A minibinder against a DUF2789 protein from Oceanospirillaceae

The surface that the binder covered was mostly loop: a stretch running out of a helix and presenting a tyrosine, a threonine and exposed backbone groups, with an aspartate and a proline nearby. It belonged to a DUF2789 domain-containing protein from Oceanospirillaceae, and the sequence used may be only one domain of that protein.

The target sequence was: MLYYDTEMQQLFKQLGLNDDPDSIDDFIEQNKIYTHELHIADAPCWSKSQSDFLRESIYYDSKWSDSIDELDIILRN

The starting binder, 89 residues long, was: SVEEELAGLTEEEREERTVKILVVLQAAMNAYKNGTESDEEIAAKIRSLLEEFSLELIRATIEENASEEHAEPFFEMLDKYIALIEEQQ

Modelled complex:
């Protein structure tokens, strides 16, 4: 909660979202995922382009995949 | 029945229906817990589900795809908004 590392902030920037720590905290609190079986890319908070980016990044195991996995864990807590 | 509703569907088609249900339920739960939308707005999301899917399928989807910890809150939310929808008739 105090702050997020550079990789997480870069992920939010890549998604077109505000990447300051307070904005990241707000996003997480507003978009918690309560359904364990829902793929992170299918969550209702994403635009189509954000969803496609997340899905492709996971599928191709891109440089973003570790940060997306971390976000997935955080959104489900 | 859920069996009739799913009859003739491929596994991919069944999964697509499950995802549609979960996305709407997830959006409704976020609005419900965060207080970001009115009861009318949340009820409209639930009504849109009921126009496309039976209540039995929606409930089965929650049982199959939510943990025990999270399933009860979804049923509580669902029951509340079904009651509100019925009052509007």
């Amino acid at each position: 909660m105090l702050y997020y590392d550079t990789e997480m902030q870069q992920l939010f920037k890549q998604l077109g979202l505000n990447d300051d720590p307070d904005s990241i905290d707000d996003f997480i609190e507003q978009n918690k995922i309560y359904t364990h079986e829902l793929h992170i890319a299918d969550a209702p908070c994403w635009s189509k382009s954000q969803s496609d980016f997340l899905r492709e990044s996971i599928y191709y195991d891109s440089k973003w995949s570790d940060s997306i996995d971390e976000l997935d864990i955080i959104l489900r807590n | 029945s859920v069996e009739e509703e799913l009859a003739g569907l491929t596994e991919e088609e069944r999964e697509e229906r499950t995802v549609k249900i979960l996305v709407v339920l997830q959006a409704a739960m976020n609005a419900y817990k965060n207080g970001t939308e009115s009861d009318e707005e949340i009820a409209a999301k639930i009504r849109s589900l009921l126009e496309e899917f039976s209540l039995e399928l929606i409930r089965a989807t929650i049982e199959e795809n939510a943990s025990e910890e999270h399933a009860e809150p979804f049923f509580e939310m669902l029951d509340k908004y079904i009651a509100l929808i019925e009052e509007q008739q």

All structures and changes in binding here came from computation, not experiment.

At the start, the binder's second helix lay along the target's loop, presenting V19, L22, Q26, A27, M29, N30, K33 and N34. From its fourth helix, N65 made a backbone hydrogen bond with the target's H36, and from its fifth, H70 and F74 rested against the target's Y34. Each round tested a mutation of the binder against the working design, meaning the best one so far.

The first round tried N34G, which came out behind in the prediction. In the second helix, the asparagine had packed against the target's Q30 and hydrogen bonded to its backbone, whereas glycine hardly reached that residue. The binder's Q26 also lost its hydrogen bonds to the target's T35. Glycine probably cost both a polar contact and some helix stability.

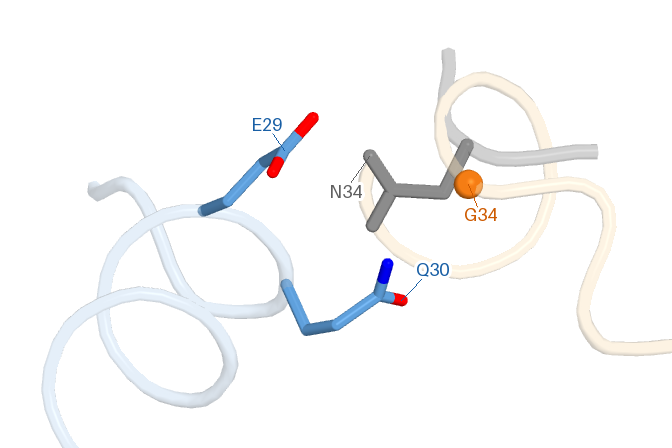
N34G beside the target's E29 and Q30, with the old side chain in gray, the new one in orange and the target's residues in blue. Only one of the repeated predictions is pictured each time, with dashes for its possible hydrogen bonds; the text goes by what most predictions agree on, which may be fewer bonds.

L22M was predicted to destabilize the complex severely. Methionine lay against the target's T35, as leucine had. The binder's N30 gained a hydrogen bond to the backbone of the target's Q30, but the bonds from binder Q26 to target T35 disappeared, as did the packing of binder N65 on target E37. The neighbors had shifted, though that hardly explained so large a penalty.

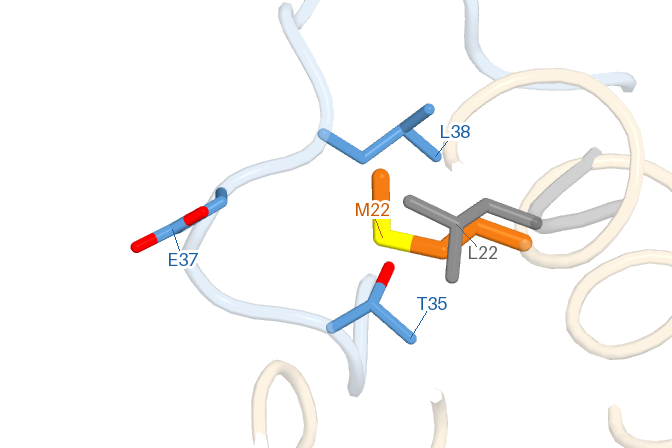
L22M with the target's T35, E37 and L38.

With Q26G, the design was expected to be a much weaker binder. The glutamine had sat at the center of the interface, hydrogen bonding to the backbone of the target's K32, Y34 and T35 and to the T35 side chain, and packing against I33, L38 and P44. With glycine, no reliable bound arrangement emerged. Removing the side chain presumably left a hollow and loosened the helix.

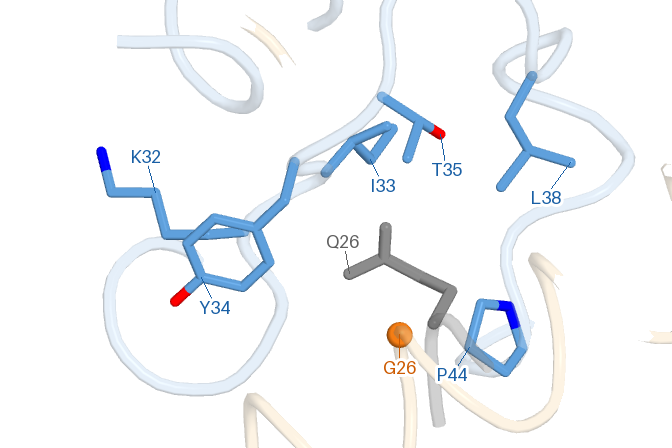
Q26G with the target's loop from K32 to T35, and its L38 and P44.

N30K fell far behind in the prediction. One helical turn further along, the asparagine had hydrogen bonded to the backbone of the target's K32. The lysine variant could not be placed on the target with confidence, so there were no new contacts to compare. A long, charged side chain was probably a poor substitute for a short amide so close to the loop.

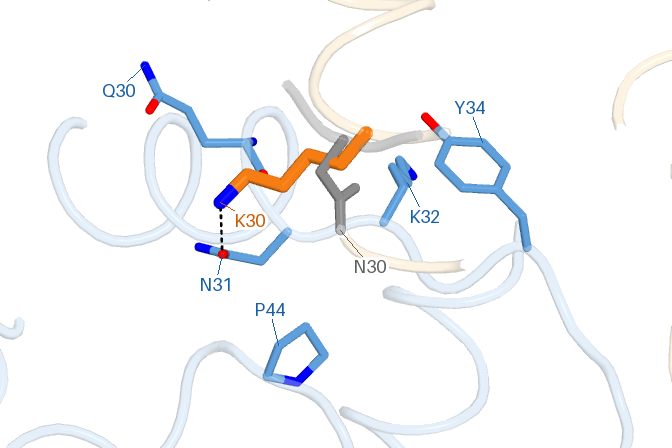
N30K with the target's Q30, N31, K32, Y34 and P44.

Next came V19A, predicted to be strongly deleterious. The valine, early in the second helix, had rested on the target's D42, while alanine kept no lasting contact. The binder's S67 picked up a backbone hydrogen bond with the target's Y34, but binder Q26 again let go of target T35. Valine's extra bulk seemed to support this end of the helix.

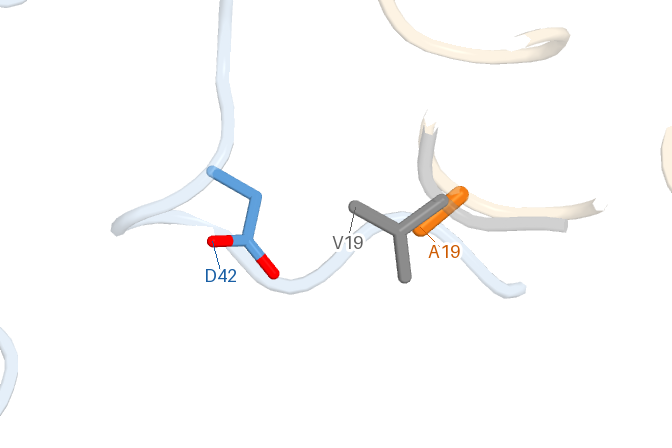
V19A beside the target's D42.

A27Q was expected to give a weaker binder. Both the old alanine and the new glutamine packed against the target's P44, but the hydrogen bonds from binder Q26 to target T35 were lost. A proline ring offers a polar side chain little, and the longer residue may have nudged the helix out of place.

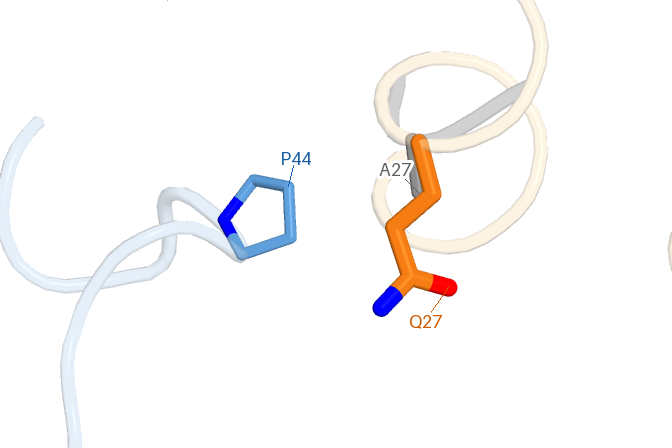
A27Q beside the target's P44.

The prediction put V19M behind the working design. Methionine gave up valine's contact with the target's D42 and only grazed E37 and L38, while binder Q26 lost its bond to the backbone of target T35. Taken with the alanine result, this suggested that the position called for a compact shape that could still reach D42.

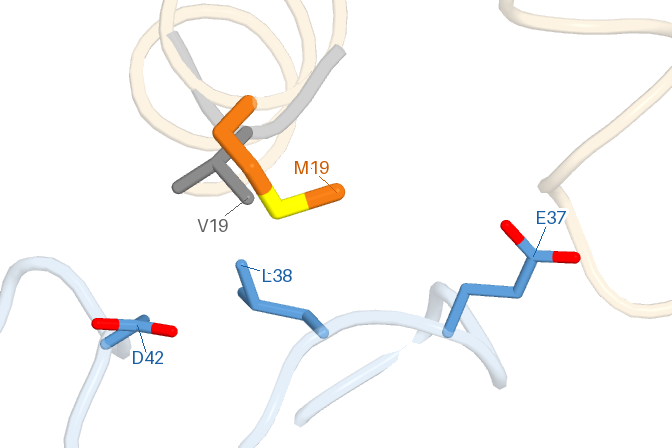
V19M with the target's E37, L38 and D42.

F74H was predicted to destabilize the complex. From the fifth helix, phenylalanine had covered the target's Y34 and T35, whereas histidine reached only Y34. Binder N30 gained a contact with target N31, and binder Q26 lost its bonds to T35. The smaller, more polar ring probably made a poorer cover for the loop. The starting sequence was still the working design.

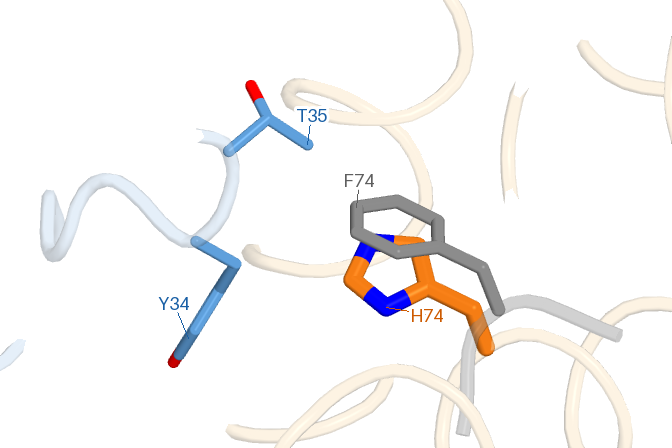
F74H with the target's Y34 and T35.

Q26T came out ahead in the prediction and was carried forward. Threonine made none of glutamine's hydrogen bonds, and simply packed against the target's Y34, L38 and P44. The binder's N30 now also touched the target's Q30 and N31 and hydrogen bonded to Y34, although binder N34 lost its bond to the Q30 backbone and binder F74 left T35.

A short, branched side chain may have let the helix settle against the loop while filling space that glycine left empty. The result also cast earlier rounds in a new light: the bonds from Q26 to the target's T35 were dispensable, so their repeated loss may have been a symptom of a disturbed fit more than its cause.

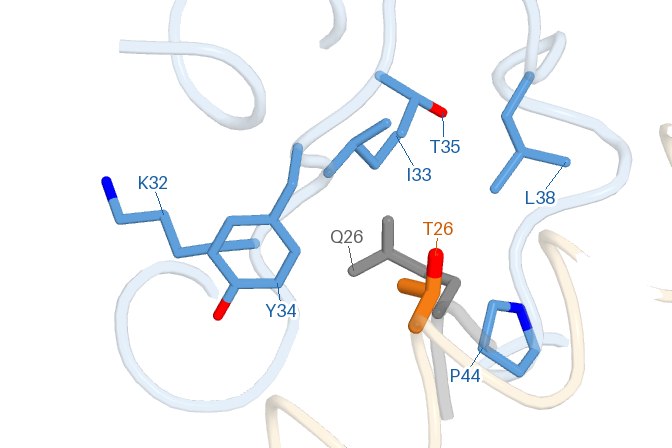
Q26T with the target's loop from K32 to T35, and its L38 and P44.

On that background, N30S was predicted to be highly deleterious. The asparagine had been lying against the target's Q30, N31 and Y34, with hydrogen bonds to Y34 and the K32 backbone. Serine yielded no dependable model of the complex. Its hydroxyl was probably too short to span those partners, so neither a longer nor a shorter residue had replaced the amide.

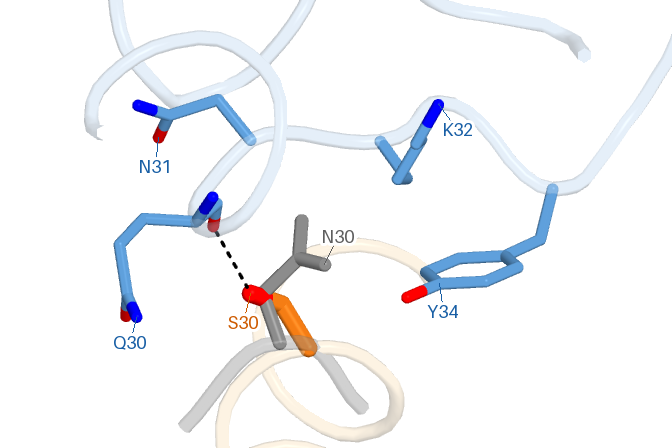
N30S with the target's Q30, N31, K32 and Y34.

S67Y was predicted to stabilize the complex, and it joined Q26T in the working design. In the loop between the binder's fourth and fifth helices, serine had only brushed the target's Y34. Tyrosine made a backbone-to-backbone hydrogen bond with that residue, packed against Y34, T35, H36 and R76, and hydrogen bonded to R76, which lay in a separate target helix.

Binder L22 also gained a contact with target E37, and binder F74 returned to T35, while binder T26 moved off Y34. The gain plausibly came from a broad ring that covered more surface and carried a hydroxyl suited to the polar surroundings.

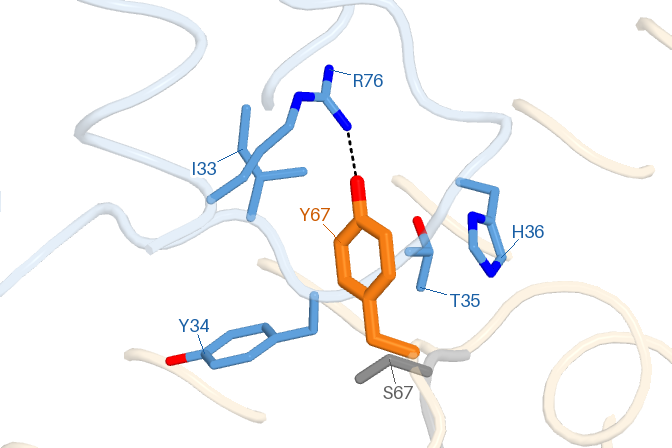
S67Y with the target's I33, Y34, T35, H36 and R76.

With L22Y, the design came out behind in the prediction. Leucine had by now been touching the target's T35 and E37, and tyrosine kept only T35. Binder N65 traded its backbone bond with target H36 for one to T35, binder V23 left P44, and binder F74 left T35. New contacts from the binder's T18 to E37 and T26 to Y34 apparently did not make up for accommodating the large ring.

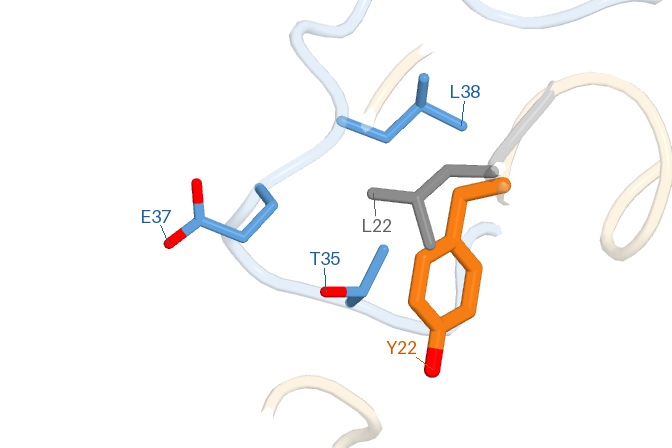
L22Y with the target's T35, E37 and L38.

L22P was predicted to be neutral, and leucine stayed. Proline likewise touched only the target's T35. The binder's T18 reached target E37, T26 gained Y34 and lost L38, N65 moved from E37 to T35, and F74 left T35. Proline usually strains a helix, and the contacts did not explain why it was tolerated. Set beside methionine and tyrosine, it hinted that longer side chains were the problem here.

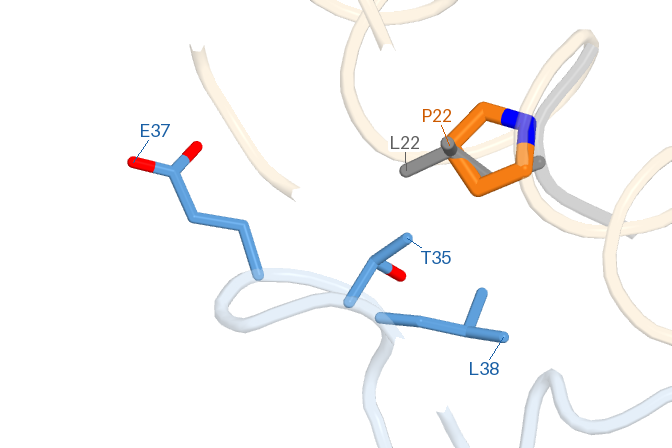
L22P with the target's T35, E37 and L38.

N30D was expected to make a far weaker binder. Aspartate kept the hydrogen bonds to the target's Y34 and the K32 backbone, and most of the packing, losing only that against K32, while binder T26 regained Y34. Such similar contacts did not account for the drop. Charge was a likely cause: the target is acidic overall, and a carboxylate is costly to bury near backbone carbonyls, to which it cannot donate a hydrogen bond.

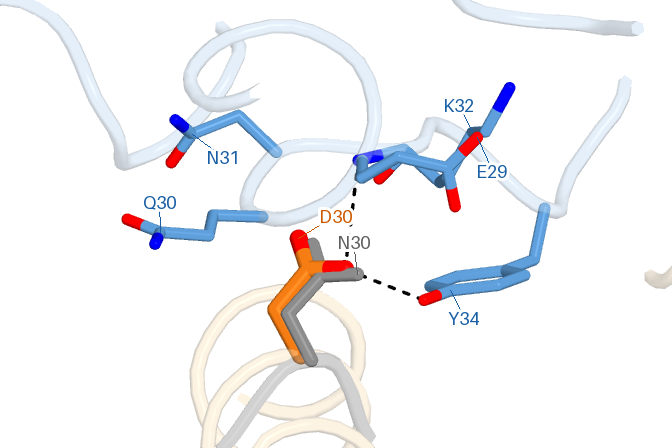
N30D with the target's E29, Q30, N31, K32 and Y34.

K33A left the prediction essentially level and was not kept. The lysine, in the second helix, had leaned on the target's Y34, which alanine scarcely touched, and binder F74 lost its contact with target T35. With several other binder residues surrounding that tyrosine, the lysine seemed to add little.

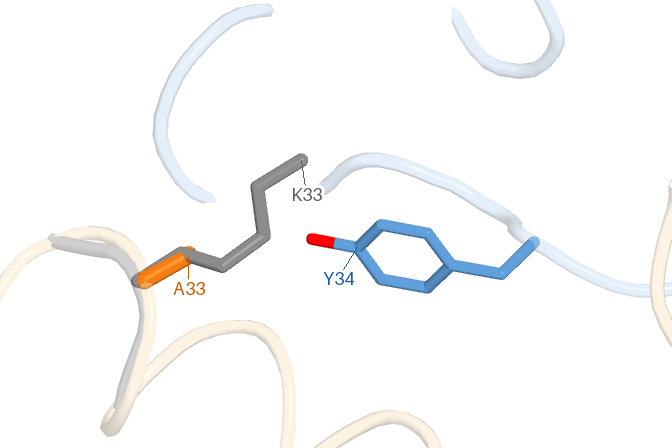
K33A beside the target's Y34.

H70M was also predicted to be neutral, so the working design kept its histidine. Methionine packed against the target's Y34 from the fifth helix just as histidine had, and nothing else shifted. The position appeared to supply cover for the tyrosine without needing a ring of its own.

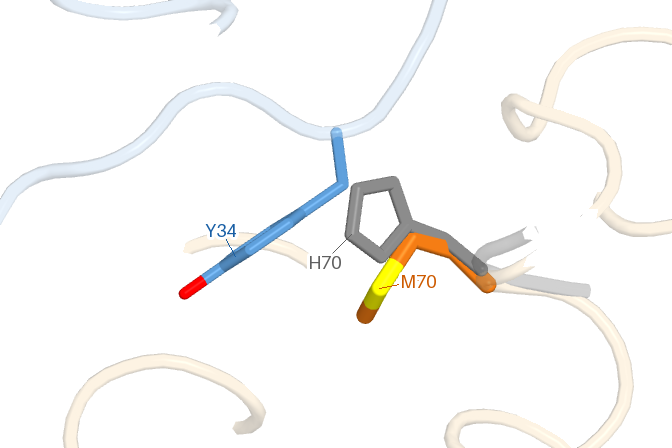
H70M beside the target's Y34.

For Y67N, the prediction was a destabilized complex. Asparagine preserved the backbone bond with the target's Y34 and added a side-chain bond to the same residue's backbone, but lost all of tyrosine's packing and its link to R76. Binder T26 regained Y34, while the binder's L22, N34 and F74 came away from the target's E37, Q30 and T35, respectively. A new hydrogen bond seemed a poor exchange for the ring.

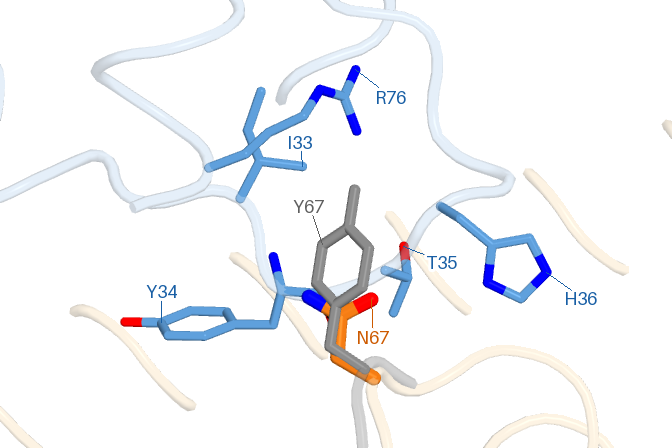
Y67N with the target's I33, Y34, T35, H36 and R76.

Y67T was expected to be a weaker binder than the working design. Threonine retained only the backbone bond with the target's Y34. Binder K33 switched from packing against that tyrosine to hydrogen bonding with it, and binder L22 lost target E37. Since both replacements kept the backbone bond, the advantage of Y67 probably lay in its side chain.

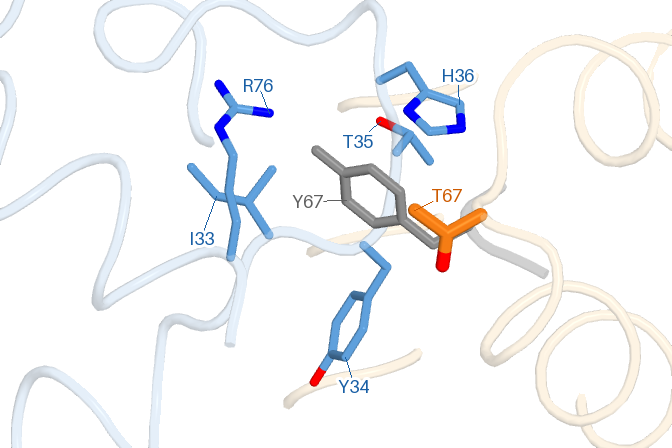
Y67T with the target's I33, Y34, T35, H36 and R76.

The best design overall was therefore Q26T+S67Y. It came out far ahead of the start in the prediction, with a confidently modelled interface.

Its sequence was: SVEEELAGLTEEEREERTVKILVVLTAAMNAYKNGTESDEEIAAKIRSLLEEFSLELIRATIEENAYEEHAEPFFEMLDKYIALIEEQQ

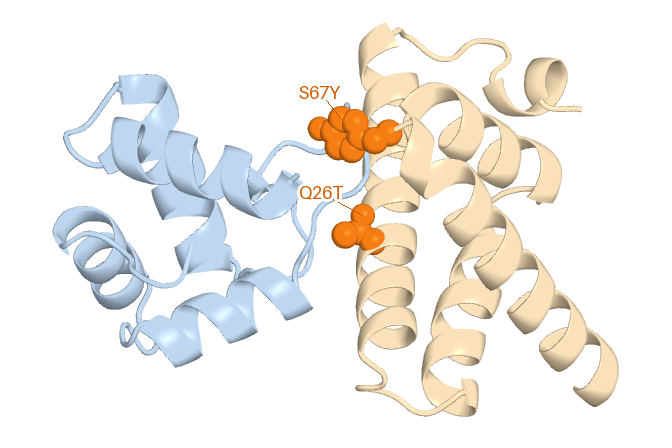
The final complex, with the target in pale blue, the binder in pale orange and the side chains changed by Q26T+S67Y as orange spheres.

For this target, the predictions favored a binder that fitted closely along the loop and enclosed its Y34. On the binder, they favored asparagine at 30, whose neutral amide bonded to the target's Y34 and K32 backbone; a short, branched threonine at 26 against the target's L38 and P44; and tyrosine at 67, stretching across the loop to the target's R76. In support, they preferred valine at 19 against the target's D42, leucine at 22 and phenylalanine at 74 over its T35, a small alanine at 27 by its P44, and asparagine at 34 by its E29 and Q30. Binder positions 33 and 70 each tolerated the one substitution tried.

The predictions argued against charge or a shorter side chain at binder position 30, glycine at 26 or 34, longer residues at 19, 22 or 27, and smaller ones at 19, 67 or 74. Throughout, they seemed to reward a side chain's fit more than the number of hydrogen bonds it made.